A phenylalanine on a helix near the start of the chain is the landmark of this site on a bacterial PhoP family transcriptional regulator. Around it lie aliphatic side chains, a few charged ones and the ends of the chain shown. The binder is a nanobody of 118 residues.

Target sequence: MSLSPTEFTLLRYFVINAGTVLSKPKILDHVWRYDFGGDVNVVESYVSYLRRKIDTGEKRLLHTLRGVGYVLREPR

Starting nanobody: QVQLVETGGGLVQPGGSLKLSCAASGSISRIYIMGWYRQAPGKQRELVATMFLNGLIASEDSVKGRFTISRDNAKNTVYLQMNSLKPEDTAVYYCNALIRSGPGSEYWGQGTQVTVSS

Predicted starting complex, target first:
Amino acid sequence: MSLSPTEFTLLRYFVINAGTVLSKPKILDHVWRYDFGGDVNVVESYVSYLRRKIDTGEKRLLHTLRGVGYVLREPR
Amino acid sequence: QVQLVETGGGLVQPGGSLKLSCAASGSISRIYIMGWYRQAPGKQRELVATMFLNGLIASEDSVKGRFTISRDNAKNTVYLQMNSLKPEDTAVYYCNALIRSGPGSEYWGQGTQVTVSS
């Protein structure tokens, strides 16, 4: 299984900021160029794609904080 | 402190092979991402191949099928097997690691020259 360039950019951003909650607008600005018709919904799609690839085992790394954003952190 | 040391660069003819090694040493708890970037003269640094701790690989399309990344987690070492080398692969190859610390920590090696000539 491999990561697309966009998925890797997203993963890298989460890893660099591990433990810090990242808002959808912040993720959008970092990973995507300004507004080719994108909005925060593209962030949700790519987080879902990434989650399917990195959270396939017993340990979940990528967490949703509803109304706030996303964070990459190790369980316990 | 973490240090990354690359080895294995050199001069090779087109069609040849090289294997790069990068060993991480120092106070290392967890390496999330480890891999290789390259920078050719007059160009920006670009991803070559990298591996996430669960084995997921991201690589540049132009090297797929020719370059193979592997990791030895016990030795904190990443390898890049480069086959079917072309002149356009000529660059300084840099090891990069994202290692767990309080805030995420990024480390770079000093680079190793790969030259594919003729």
């Amino acid at each position: 299984m491999s990561l697309s360039p966009t998925e890797f950019t997203l993963l890298r951003y989460f890893v660099i900021n591990a433990g810090t909650v990242l808002s959808k607008p912040k993720i959008l600005d970092h990973v995507w160029r300004y507004d080719f018709g994108g909005d925060v919904n593209v962030v949700e799609s790519y987080v879902s794609y990434l989650r399917r690839k990195i959270d396939t085992g017993e340990k979940r790394l990528l967490h949703t904080l509803r109304g706030v954003g996303y964070v990459l952190r190790e369980p316990r | 402190q973490v240090q990354l040391v690359e080895t294995g660069g050199g001069l090779v003819q087109p069609g040849g092979s090289l294997k790069l090694s990068c060993a991480a040493s120092g106070s290392i708890s967890r390496i999330y991402i480890m891999g290789w970037y390259r920078q050719a003269p007059g160009k920006q640094r670009e991803l070559v191949a990298t591996m996430f701790l669960n084995g997921l690989i991201a690589s540049e399309d132009s090297v797929k099928g020719r370059f193979t990344i592997s990791r030895d987690n016990a030795k904190n070492t990443v390898y890049l097997q480069m086959n079917s080398l072309k002149p356009e692969d000529t660059a300084v190859y840099y090891c990069n690691a994202l290692i767990r610390s309080g805030p995420g920590s990024e480390y770079w090696g000093q680079g190793t020259q790969v030259t594919v000539s003729s």

Every structure and every effect on binding described here is computed, and none is measured. Numbering runs sequentially along each chain and follows no antibody scheme.

At the start, the nanobody's I33, L47, T50 and A58 surround that phenylalanine, target F8, while its CDR3 reaches target R12, V15, I16 and E74. All changes are made in the nanobody, and each mutant is compared with the baseline, the best design up to that point.

## Mutant 1: position 105

What does S105→T, which adds a methyl group in CDR3, do to the design?

Result: Predicted binding is stronger. Neither serine nor threonine makes lasting contact with the target, but neighbouring G104 gains a backbone hydrogen bond to the backbone of target V15. The branched threonine may favor a loop shape that brings the backbones together. T105 joins the baseline.

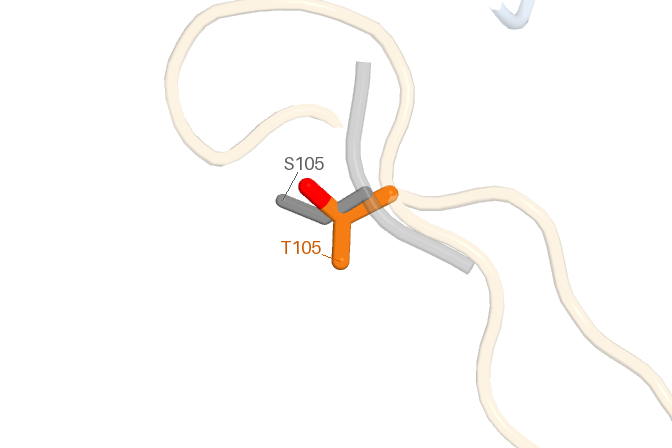
S105→T, with the old side chain in gray and the new one in orange; target residues, blue in these close-ups, are too distant to appear. Throughout, dashed lines are the polar contacts of just the one model drawn; the description keeps to bonds found in a majority of the models.

## Mutant 2: position 102

How does G102→L, also in CDR3, compare?

Result: The mutant ranks worse. Position 102 has no stable contact with the target before or after, and the hydrogen bond from binder G104 to target V15 disappears. Glycine allows backbone angles that other residues resist, so leucine may reshape the loop. G102 stays.

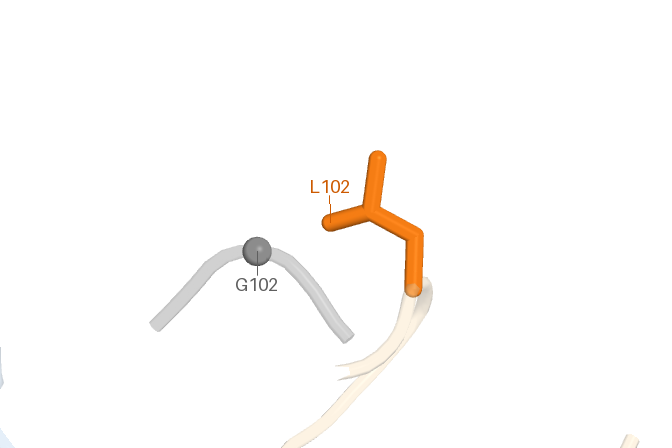
G102→L, with the old binder laid onto the new pose and no target residue near enough to draw.

## Mutant 3: positions 58 and 102

What follows from A58→V/G102→A, one change in CDR2 and one in CDR3?

Result: Predicted affinity decreases sharply. V58 keeps alanine's contact with target F8 and adds target L3, while A102 stays away from the target. However, binder I57 loses its backbone hydrogen bond to target L3, and binder G104 loses its bond to target V15. Binder N54 also switches its hydrogen bond from the backbone of target K53 to that of I54. Both loops seem disturbed, though the blame cannot be divided between the changes. Neither is kept.

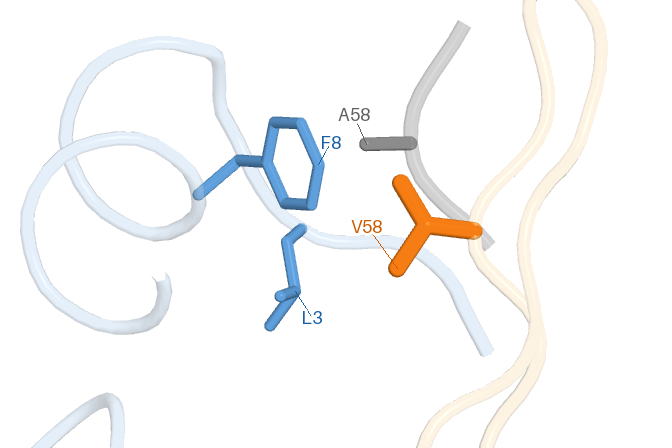
The A58→V change beside target L3 and F8.

## Mutant 4: position 56

What happens with L56→E, which puts a negative charge in CDR2?

Result: The change is predicted to be very damaging. Leucine lies against target M1, L3 and K53. Glutamate still reaches M1 and K53, but loses L3 and forms no salt bridge with the lysine. A carboxylate is probably a poor match for this largely nonpolar spot, and the baseline keeps leucine.

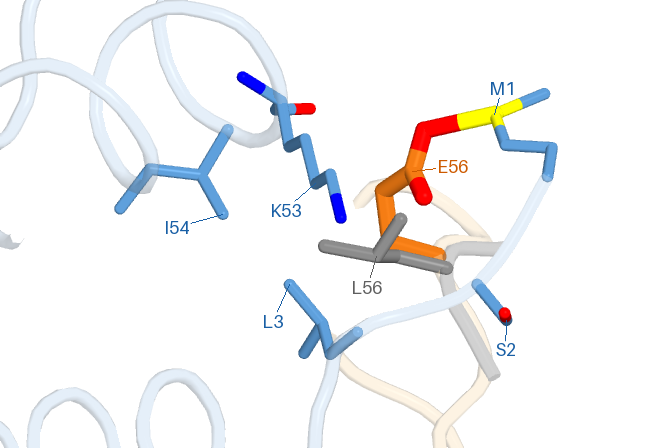
L56→E among target M1, S2, L3, K53 and I54.

## Mutant 5: position 102

How does the small, polar substitution G102→S fare in CDR3?

Result: Predicted binding is weaker. Serine makes no sustained target contact, and the backbone bond between binder G104 and target V15 is lost again. Since both a small polar and a large nonpolar residue do this, the loop likely depends on glycine's backbone freedom. The change is dropped.

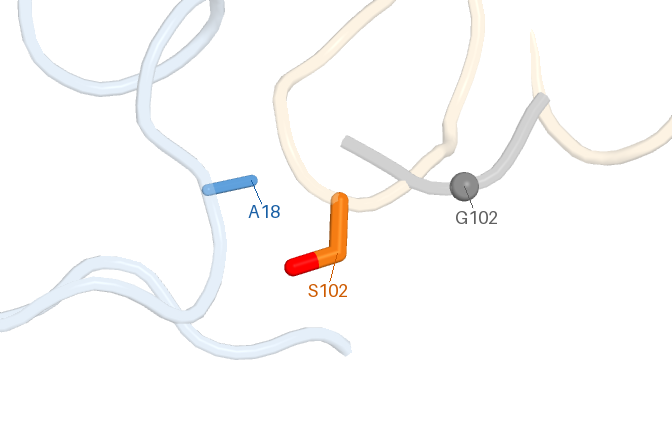
G102→S with target A18.

## Mutant 6: position 32

What is the effect of Y32→L, trading a ring for an aliphatic side chain in CDR1?

Result: This mutant ranks far worse. Tyrosine touches target V15 and E74, whereas leucine here reaches only V15. Binder I33 also parts from target F8, and the bond between binder G104 and target V15 breaks. In this setting, the shorter side chain appears to loosen the fit beyond its own position. The baseline is unchanged.

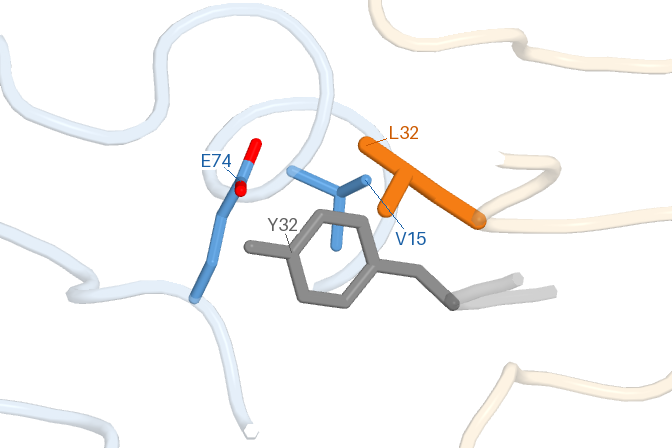
Y32→L next to target V15 and E74.

## Mutant 7: position 52

What comes of F52→D in CDR2?

Result: Predicted affinity falls steeply. Phenylalanine rests on a hydrophobic patch formed by target L11, I54 and L61. With aspartate, the nanobody cannot be placed reliably, so its new contacts are unknown. A short, charged side chain would cover little of that patch and be costly to bury. F52 is retained.

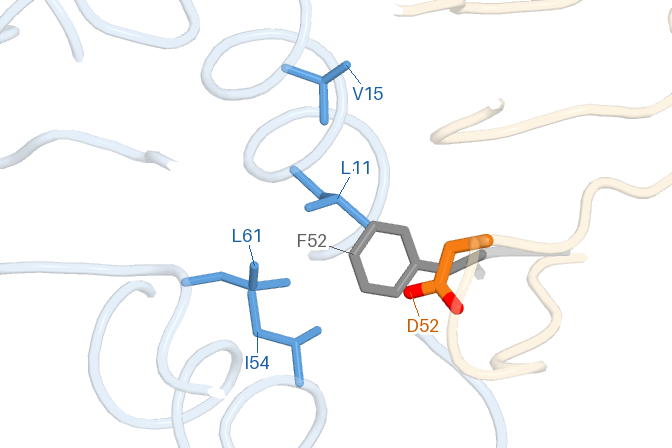
F52→D with target L11, V15, I54 and L61.

## Mutant 8: position 104

How does the design respond to G104→V in CDR3?

Result: The change is predicted to be advantageous. Glycine offers a backbone hydrogen bond to target V15, and valine replaces it with nonpolar contact against V15 and I16. Binder I33 also comes to touch target R12. Covering this hydrophobic stretch of helix seems worth more than the hydrogen bond. V104 is carried forward alongside T105.

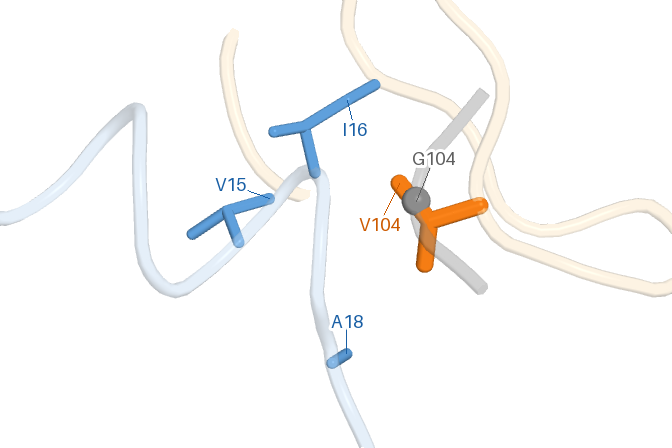
G104→V near target V15, I16 and A18.

## Mutant 9: positions 57 and 105

Where does I57→P/T105→I, spanning CDR2 and CDR3, leave the design?

Result: It ranks about the same. P57 keeps the backbone hydrogen bond with target L3 and adds contact with target S2. Proline has no amide hydrogen, so that bond presumably uses its carbonyl. I105, like threonine, only grazes target I16. The pair brings no net gain and is not adopted.

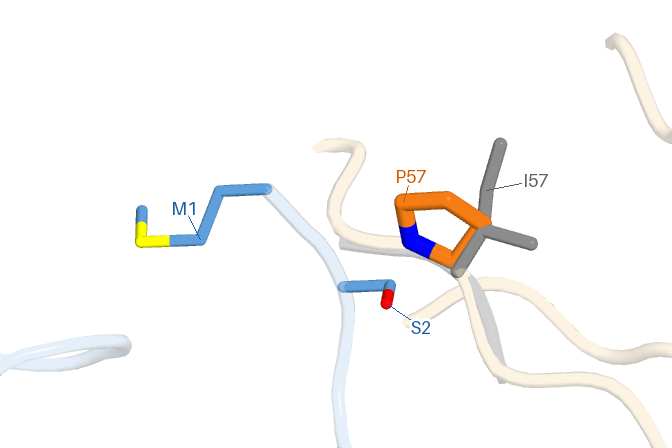
The I57→P change beside target M1 and S2.

## Mutant 10: position 106

What does E106→L, which removes a negative charge from CDR3, do?

Result: Predicted binding is much weaker. Glutamate forms a salt bridge with target R12, and the leucine mutant yields no trustworthy model of the complex. Leucine cannot pair with arginine's charge, which suggests that the bridge helps anchor the nanobody. E106 remains.

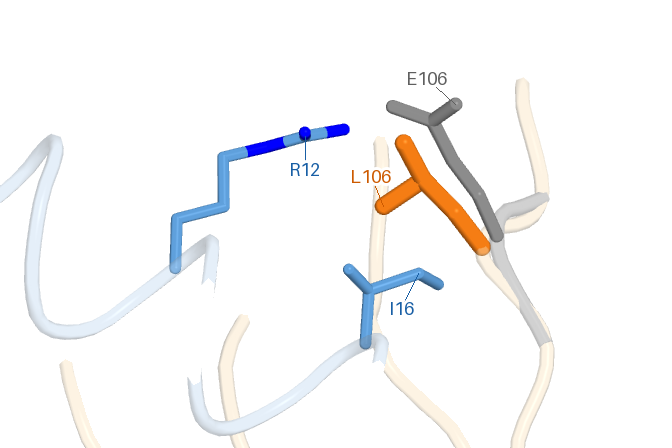
E106→L, with the mutant laid onto the earlier design's pose, near target R12 and I16.

## Mutant 11: position 105

How does T105→H, bringing an imidazole ring into CDR3, compare?

Result: The change is predicted to be tolerated, with no clear gain. Histidine brushes target I16 just as lightly as threonine does. With V104 in place, this position seems peripheral enough to accept quite different side chains. The baseline keeps T105.

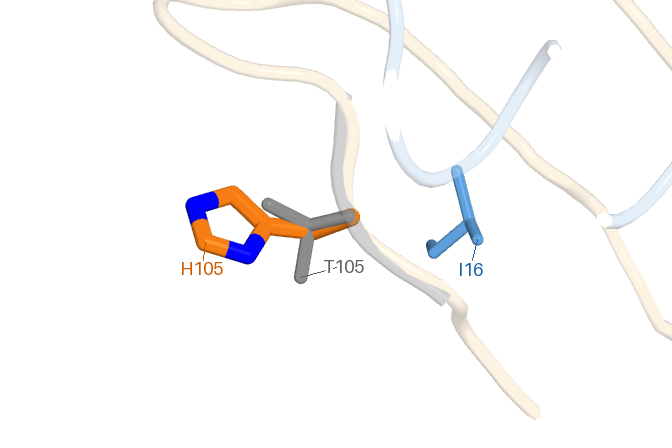
T105→H beside target I16.

## Mutant 12: positions 32 and 56

What happens when Y32→L/L56→V shrinks side chains in both CDR1 and CDR2?

Result: Predicted affinity increases. L32 gives up the hydrogen bond that tyrosine makes to target E74 in this baseline, but it touches both V15 and E74. V56 holds on to target M1 and L3 and exchanges K53 for S2. Elsewhere, binder R30 gains hydrogen bonds to the backbone of target P75 and R76, and binder F52 reaches target V15, while binder I33 leaves target R12.

The nanobody seems to settle a little differently. Y32→L ranks far worse in mutant 6, so its effect apparently depends on its surroundings, which now include V56 and V104. Neither change can be credited alone, and both enter the baseline.

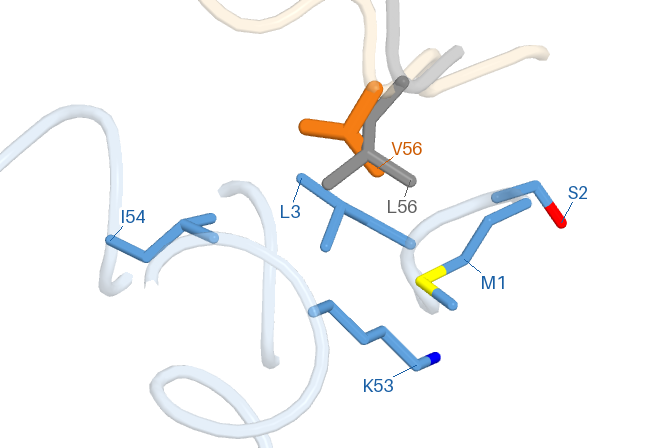
The L56→V change among target M1, S2, L3, K53 and I54.

## Mutant 13: positions 32 and 52

What is the outcome of L32→G/F52→I, again in CDR1 and CDR2?

Result: The pair is predicted to be severely damaging. In the baseline, L32 meets target V15 and E74, and F52 spans target L11, V15, I54 and L61. No dependable arrangement emerges for the mutant. Removing one side chain and shrinking the other probably leaves too little nonpolar surface in contact, though their separate effects are unknown. Both are discarded.

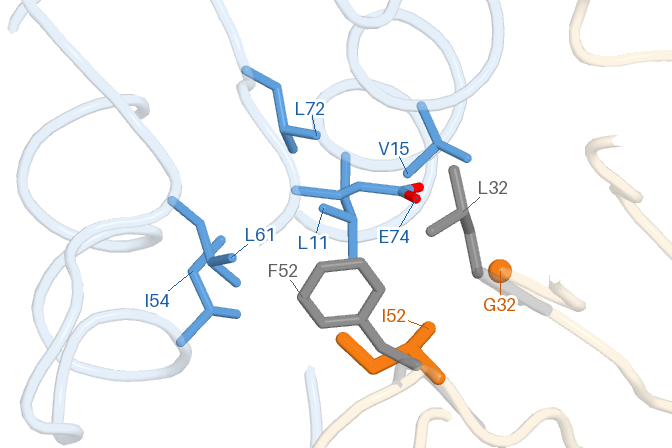
F52→I and L32→G with target L11, V15, I54, L61, L72 and E74.

## Mutant 14: position 104

What does V104→G, restoring the original CDR3 residue, do in this background?

Result: The design ranks far worse. Glycine recovers its backbone bond to target V15, and framework Y37 gains a hydrogen bond to target R12, but valine's packing against V15 and I16 is gone. Binder R30 also loses target R76, L32 loses target E74, and F52 loses target V15. This suggests that V104 supports the fit of the other loops too, and it stays.

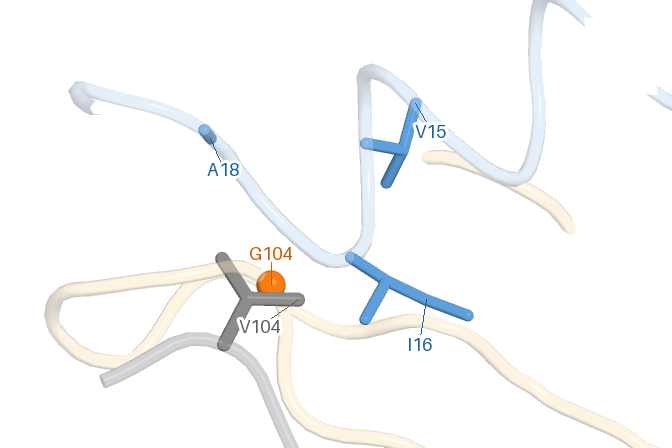
V104→G near target V15, I16 and A18.

## Mutant 15: position 100

How does R100→L, which removes a positive charge from CDR3, fare?

Result: Predicted affinity decreases. Arginine forms a salt bridge with target E74, which leucine hardly reaches. Binder R30 also loses its bond to the backbone of target R76. The charge pair appears useful, although its loss costs less than the loss of the one at E106. R100 is kept.

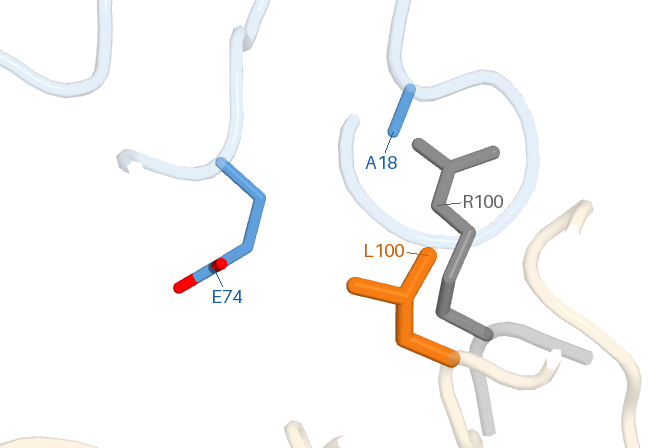
R100→L with target A18 and E74.

## Mutant 16: position 58

What follows from A58→R, placing a long, charged side chain in CDR2?

Result: Predicted binding is essentially unchanged. Alanine touches only target F8. Arginine lies along target L3, S4, P5 and F8 and donates a hydrogen bond to the backbone of L3. The added contacts do not explain the flat outcome, though the cost of ordering a flexible side chain may offset them. The baseline keeps A58.

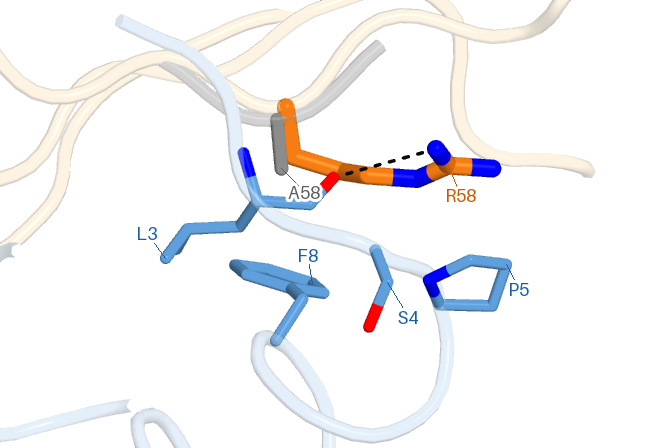
A58→R beside target L3, S4, P5 and F8.

## The final design

The best design is mutant 12, which carries Y32→L/L56→V/G104→V/S105→T. It ranks far better than the start, and its interface is predicted with confidence.

Final nanobody: QVQLVETGGGLVQPGGSLKLSCAASGSISRILIMGWYRQAPGKQRELVATMFLNGVIASEDSVKGRFTISRDNAKNTVYLQMNSLKPEDTAVYYCNALIRSGPVTEYWGQGTQVTVSS

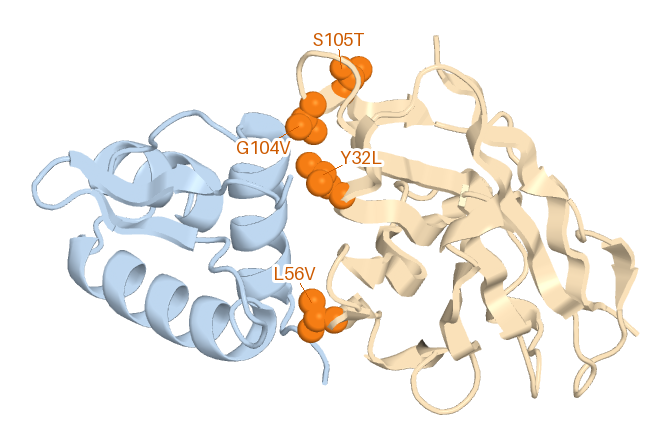
The final complex, with the target in pale blue, the binder in pale orange and side chains that differ from the start as orange spheres.

## What this target wants from a binder

The predictions favor broad nonpolar coverage of the helix bearing target F8, L11, V15 and I16. Binder I33, L47, T50 and A58 surround F8, F52 extends across to target I54 and L61, and L98 and V104 cover V15 and I16. Of these, the mutants best support a large hydrophobic residue at 52 and valine over glycine at 104. An aliphatic side chain at binder 56 suits target M1 and L3, while leucine at binder 32 is favored only in combination with other changes.

Around this core, the predictions favor complementary charges: an acid at binder 106 for target R12, and a base at binder 100 for target E74. Binder R30, N54 and I57 add hydrogen bonds to the target's backbone. Glycine is preferred at binder 102 even without contact, whereas 105 accepts several residues and 58 has room for arginine.

The changes predicted to be worth avoiding are acids at 52 or 56, leucine in place of either salt-bridge partner, a side chain at 102, and loss of nonpolar bulk over target V15 and its neighbours.